# A minibinder on the helical face of a PadR regulator

The binder covered a mostly helical surface of a PadR family transcriptional regulator from unclassified Desulfurococcales, where nonpolar side chains lay among tyrosines and arginines. All structures and outcomes here were computed, so experiments might show different effects on binding.

Target sequence: MPARNVLVRLERKLTVENLWLFIIASLLEGPTYAYDVRRRIRKYFGFSPSTITLYAVIYMLRREGLIRVASEQPKTYGVTEDGARALAEAVRYLEVSVDRIRGLMKRCSCTEGGGARPSS

Starting design, a 91-residue minibinder: KRKKLSRAELKEIVERAFEEYGGNGIYALVGALFEIAELVDDSSENTLENLEEFIDVLEEEAEDDDDDFYGFAAETVKKLYDDLKEEEEAQ

This is the structural model for those sequences.
Amino acid sequence: MPARNVLVRLERKLTVENLWLFIIASLLEGPTYAYDVRRRIRKYFGFSPSTITLYAVIYMLRREGLIRVASEQPKTYGVTEDGARALAEAVRYLEVSVDRIRGLMKRCSCTEGGGARPSS
Amino acid sequence: KRKKLSRAELKEIVERAFEEYGGNGIYALVGALFEIAELVDDSSENTLENLEEFIDVLEEEAEDDDDDFYGFAAETVKKLYDDLKEEEEAQ
């Protein structure tokens, strides 16, 4: 498989298949309804989930206690304390992973060329 | 993308998802919904029609199911459908 295929797969894994990250992040500024969550995700992260995918993940997050219904008319969703904590932990995990990969890349000038820190 | 999935296709999708996730109800249902989302175009009309048919399939499966999964799935998709319909009508 060409490198392009693995990057497409990575993008899908980081966006659609982990949509919960972006739903919770979009709700940090305040509760809103599902249609507006999709608008916020497009605005802040540059992609738009399908309607079915969005609602499926919203219901999973409600069942997991990571978001809650904040009002019924209109039905709006807000982040719970557990949801905010889960997002923070996920962000930390991603930061650590990126930092470790970047550290190895600095040992090999073939990928970064003129890295942030000289080897000597 | 298609306008509509057949009842047989919807049944195969949910059965495969249930088998893959070992009966973990919410994750199996989300997996099935992801596959439906991949196959059906995202118009409001097509979304509602496919979800209606999916609910019917799940309710039929629940009648023969000693496991509570299909009943749970039907109830969950119905709530999702009602919320989506209410939000679309409010637009």

Each variant made one swap in the current lead, the best design up to that point, and was compared with it.

## The binder's second helix

Y27R replaced a tyrosine that rested against the target's Met60. The variant came out ahead in the prediction and became the current lead. Arg27 held no lasting contact with the target, and a few contacts elsewhere disappeared, so the contacts did not explain the gain.

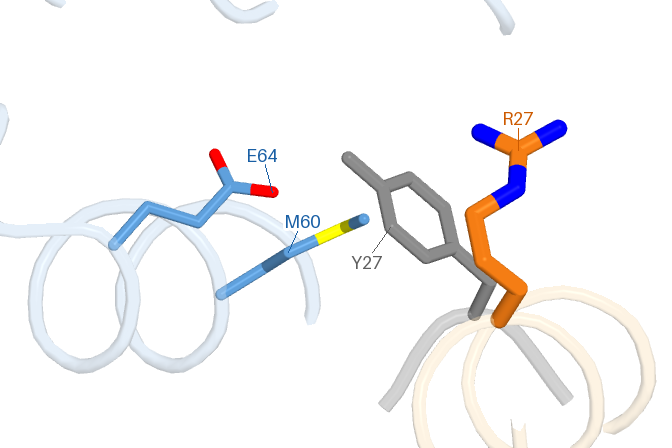
Y27R near the target's Met60 and Glu64, with the old side chain gray, the new one orange and target residues blue. The close-ups each come from a single predicted structure, whose polar contacts are dashed; some don't hold up in repeat predictions, and the text doesn't count them.

L33V shortened a leucine lying against the target's Ile52 and Ala56. It was predicted to destabilize the complex severely, and the binder could no longer be placed reliably. Valine probably lacked the reach to cover this nonpolar patch.

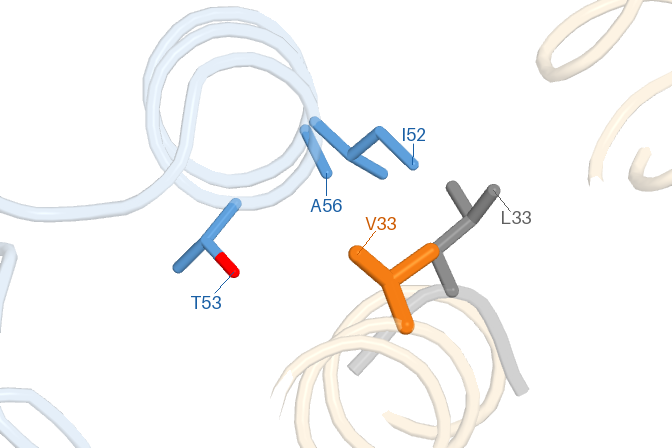
L33V beside the target's Ile52, Thr53 and Ala56.

A37G removed a methyl group that touched the target's Ile52. The swap was predicted to stabilize the complex and was carried forward. Gly37 only grazed the target's Ser50 and Ile52, and the binder's Phe34 lost contact with Val57. The extra room may have let the helix settle differently.

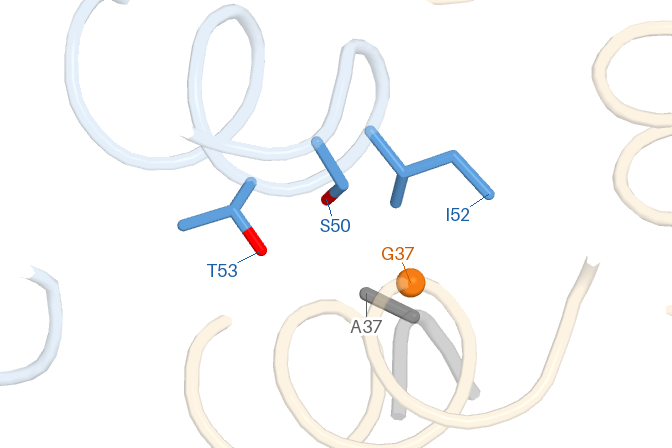
A37G with the target's Ser50, Ile52 and Thr53.

E38L exchanged a glutamate that, in the current lead, formed a salt bridge with the target's Arg12. This variant fell far behind in the prediction. Leu38 found no steady partner, and although the binder's Phe34 now touched Arg12, that apparently could not replace the charge pair.

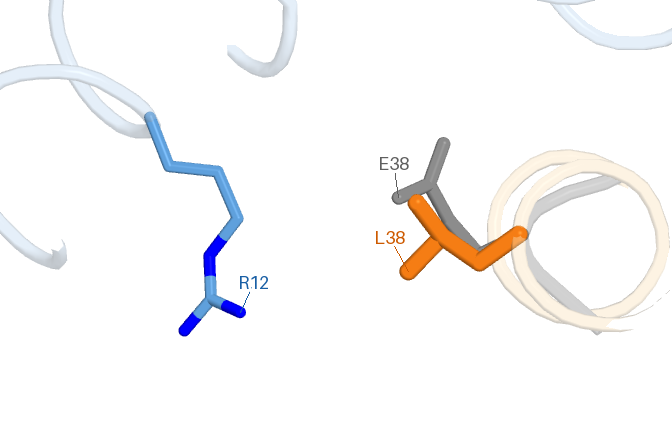
E38L and the target's Arg12.

## The fourth helix and the loop facing Thr51

L84Q put a polar amide in place of a fourth-helix leucine that sat against the target's Thr51 and Tyr55. The prediction was essentially unchanged, and leucine stayed. Gln84 touched both residues, suggesting that a neutral side chain of similar reach could do the same job.

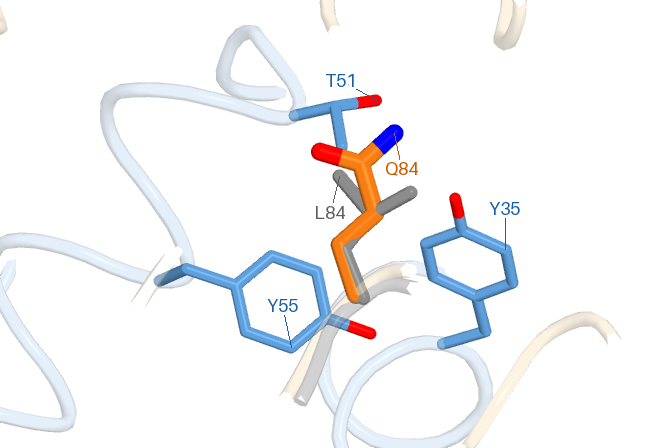
L84Q among the target's Tyr35, Thr51 and Tyr55.

D42N neutralized a loop aspartate that formed a salt bridge with the target's Arg38, touched Ser50 and Thr51, and hydrogen-bonded to both the backbone and side chain of Thr51. The variant came out behind in the prediction. Asn42 kept the hydrogen bonds but lost the salt bridge, which pointed to the value of the charge.

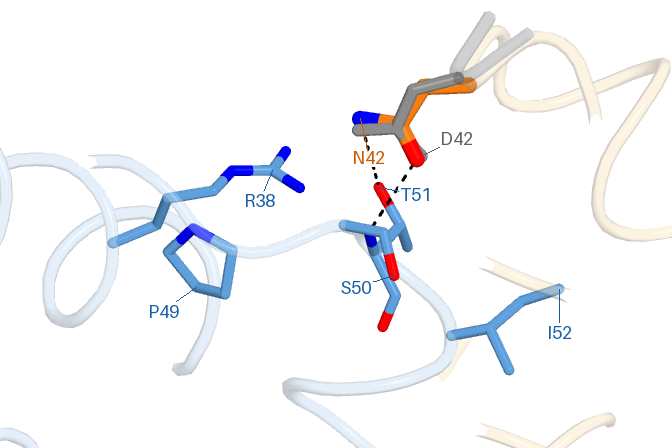
D42N with the target's Arg38 and its stretch from Pro49 to Ile52.

T76V traded a hydroxyl for a methyl on a threonine that leaned on the target's Tyr59. Predicted stability stayed about level, so the current lead stood. Valine, nearly identical in shape, kept the contact, implying that the hydroxyl contributed little.

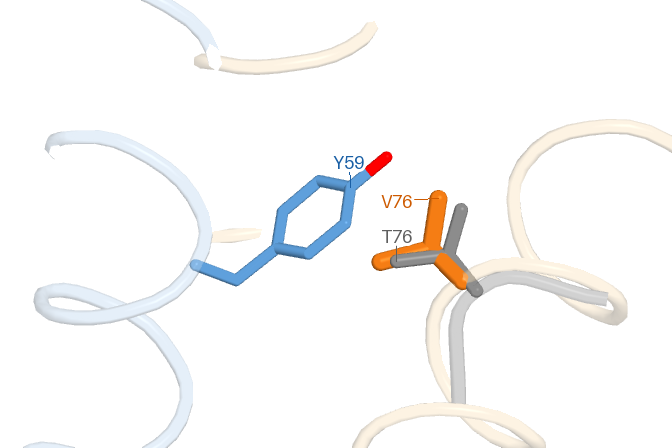
T76V against the target's Tyr59.

D42F put an aromatic ring in place of the aspartate linking the loop to the target's Arg38, Ser50 and Thr51. The complex was predicted to be strongly destabilized, and no dependable binding arrangement emerged. Phenylalanine could supply neither the charge nor side-chain hydrogen bonds, and was probably too bulky as well.

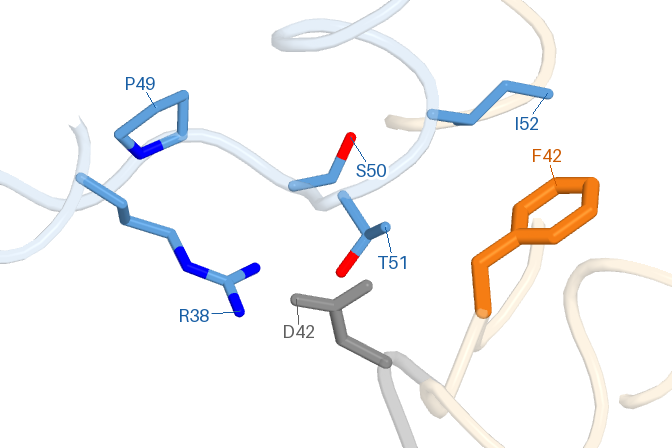
D42F beside the target's Arg38, Pro49, Ser50, Thr51 and Ile52.

L80F enlarged a leucine nestled against the target's Tyr55, Ala56 and Tyr59. It came out far behind in the prediction. Phe80 touched the same residues, but the binder's Asp83 lost its salt bridge with the target's Arg62. The rigid ring may have nudged the helix out of position.

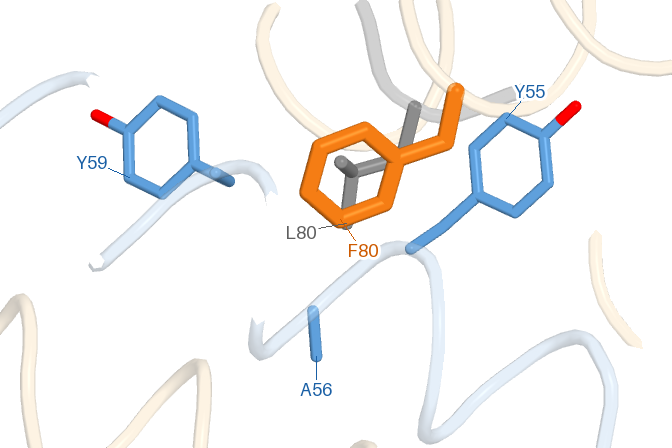
L80F with the target's Tyr55, Ala56 and Tyr59.

## Around the target's Arg12, Tyr55 and Tyr59

E38K reversed the charge of the glutamate paired with the target's Arg12. This was predicted to destabilize the complex. Lys38 made no persistent target contact. Since neutral leucine had fared even worse, the missing salt bridge was a likelier common cause than repulsion alone.

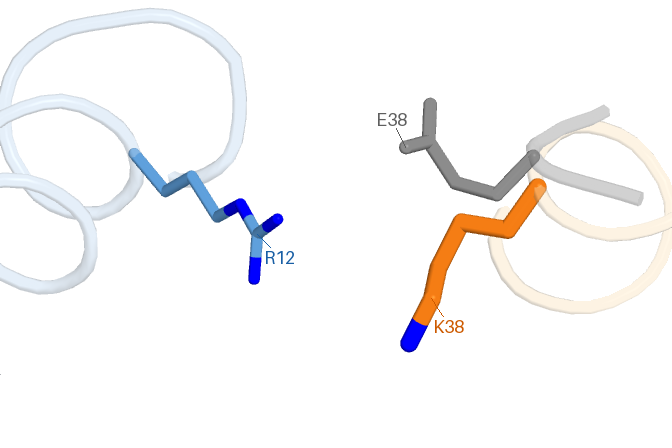
E38K facing the target's Arg12.

L84A trimmed the leucine spanning the target's Thr51 and Tyr55. The prediction put it behind the current lead. Ala84 still touched Tyr55 but no longer reached Thr51, and the binder's Asp83 lost its salt bridge with Arg62. Together with glutamine's result, this suggested that length mattered here.

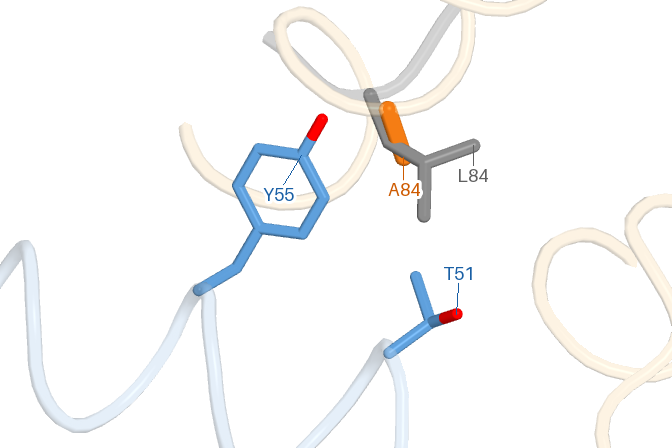
L84A next to the target's Thr51 and Tyr55.

L84D replaced that same leucine, against the target's Thr51 and Tyr55, with a short acid. A large destabilization was predicted, and the binder's placement became uncertain. Glutamine had been tolerated and alanine had cost less, so the trouble was probably a charge in a partly buried spot.

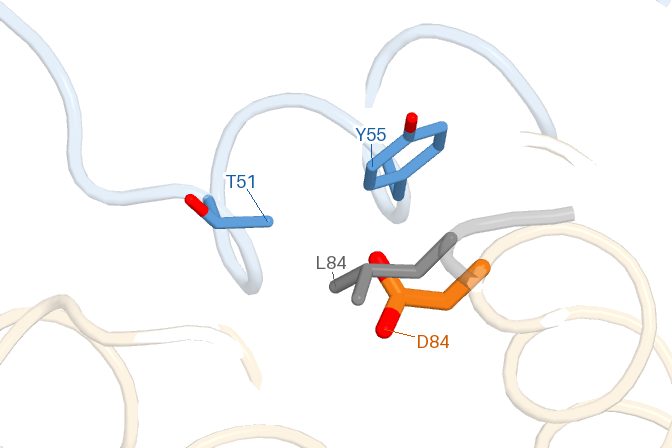
L84D by the target's Thr51 and Tyr55.

F72Y added a hydroxyl to a fourth-helix ring that lay against the target's Arg63. The variant came out behind in the prediction. Tyr72 kept no steady hold on the target, and several contacts elsewhere lapsed. Accommodating the hydroxyl may have shifted the ring away.

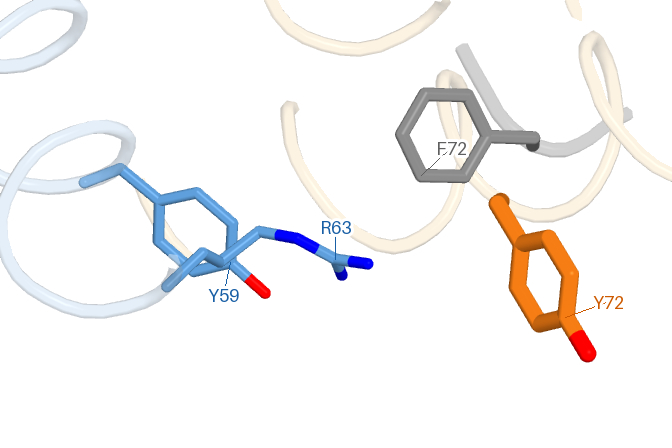
F72Y near the target's Tyr59 and Arg63.

T76L lengthened the threonine touching the target's Tyr59. The variant landed far behind in the prediction. Leu76 still met Tyr59, and the binder's Lys79 now did too, but its Ile26 lost contact with that ring. Because valine had been tolerated, crowding was more plausible than a need for polarity.

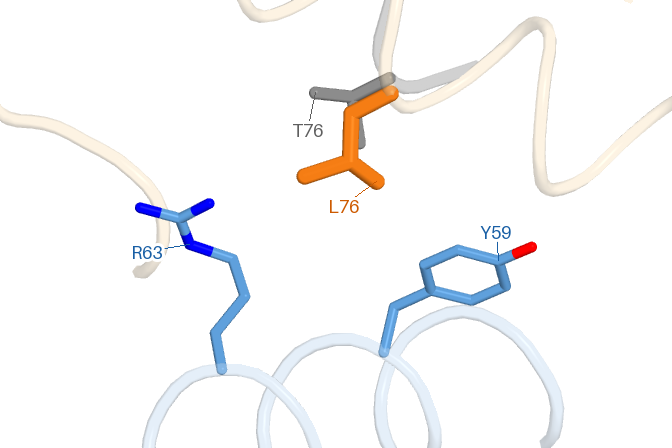
T76L with the target's Tyr59 and Arg63.

## The target's helix from Thr51 to Arg63

D42Q substituted a longer, neutral amide for the aspartate engaging the target's Arg38, Ser50 and Thr51. It was predicted to destabilize the complex. Gln42 kept the Ser50 contact and the bond to Thr51's backbone, but lost the salt bridge and the bond to Thr51's side chain. Like the other swaps here, it suggested a need for a short acid.

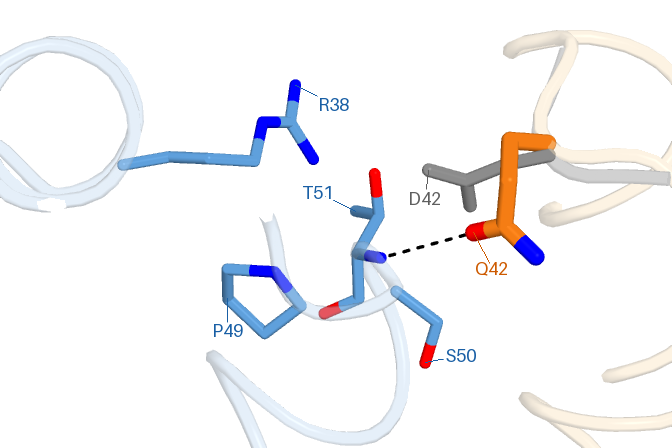
D42Q with the target's Arg38, Pro49, Ser50 and Thr51.

T47V made a third-helix threonine nonpolar where it touched the target's Thr51 and Ile52. The variant came out ahead in the prediction and became the current lead. Val47 kept both contacts, while the binder's Ile26 gained one with Met60 and its Gln91 one with Tyr35. A methyl probably suited the neighboring Ile52 better than a hydroxyl did.

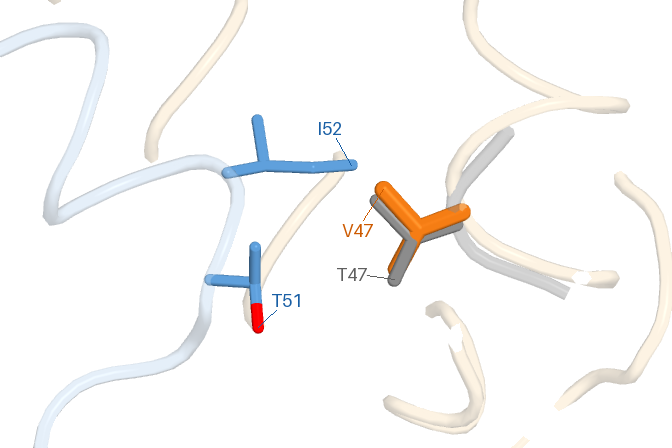
T47V against the target's Thr51 and Ile52.

I26L moved the branch point of a second-helix isoleucine touching the target's Tyr59, Met60 and Arg63. The prediction scarcely moved, and isoleucine was retained. Leu26 met the same residues, although the binder's Phe72 lost contact with Arg63. Either nonpolar shape seemed to fit.

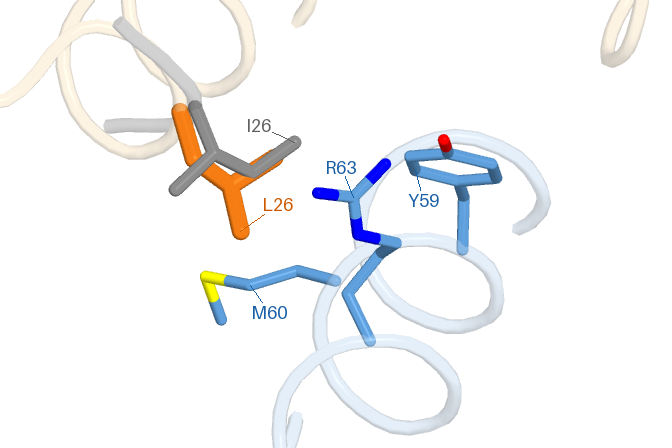
I26L among the target's Tyr59, Met60 and Arg63.

## The whole interface

The best design carried Y27R, A37G and T47V. It came out far ahead of the starting design in the prediction, with a confidently modelled interface.

Final design: KRKKLSRAELKEIVERAFEEYGGNGIRALVGALFEIGELVDDSSENVLENLEEFIDVLEEEAEDDDDDFYGFAAETVKKLYDDLKEEEEAQ

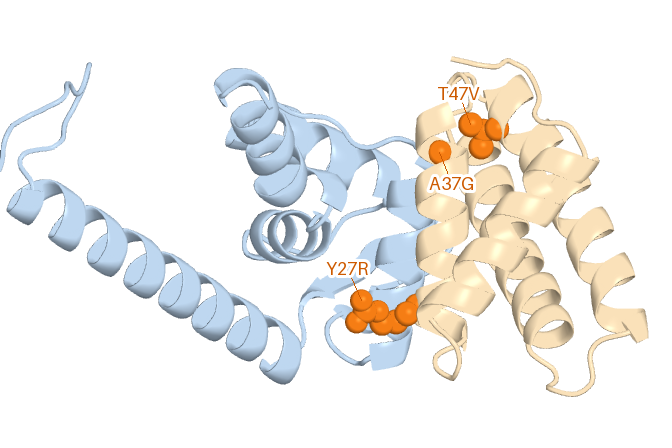
The final complex, with the target pale blue, the binder pale orange and the side chains changed from the start as orange spheres.

The predictions favored closely fitted, mostly aliphatic side chains along the target's helix from Thr51 to Arg63. On the binder, that meant Leu33 and Val47 against the target's Ile52, Leu80 against Tyr55, Ala56 and Tyr59, and isoleucine or leucine at position 26 against Met60. Position 76 suited compact threonine or valine, position 84 neutral leucine or glutamine, and position 72 phenylalanine. Gly37 and Arg27 were favored despite making little or no contact.

Around this core, the predictions favored acids facing the target's arginines: binder Glu38 with Arg12, and binder Asp42 with Arg38 and the nearby Thr51. The binder's Asp83 also paired with Arg62 and Lys75, and its Glu87 hydrogen-bonded to Tyr55 and the backbone of Ala34 and Tyr35, though neither was varied.

The changes to avoid, by these predictions, were removing the acids at binder positions 38 or 42, shortening 33 or 84, enlarging 76 or 80, adding a hydroxyl at 72, and placing an aspartate at 84.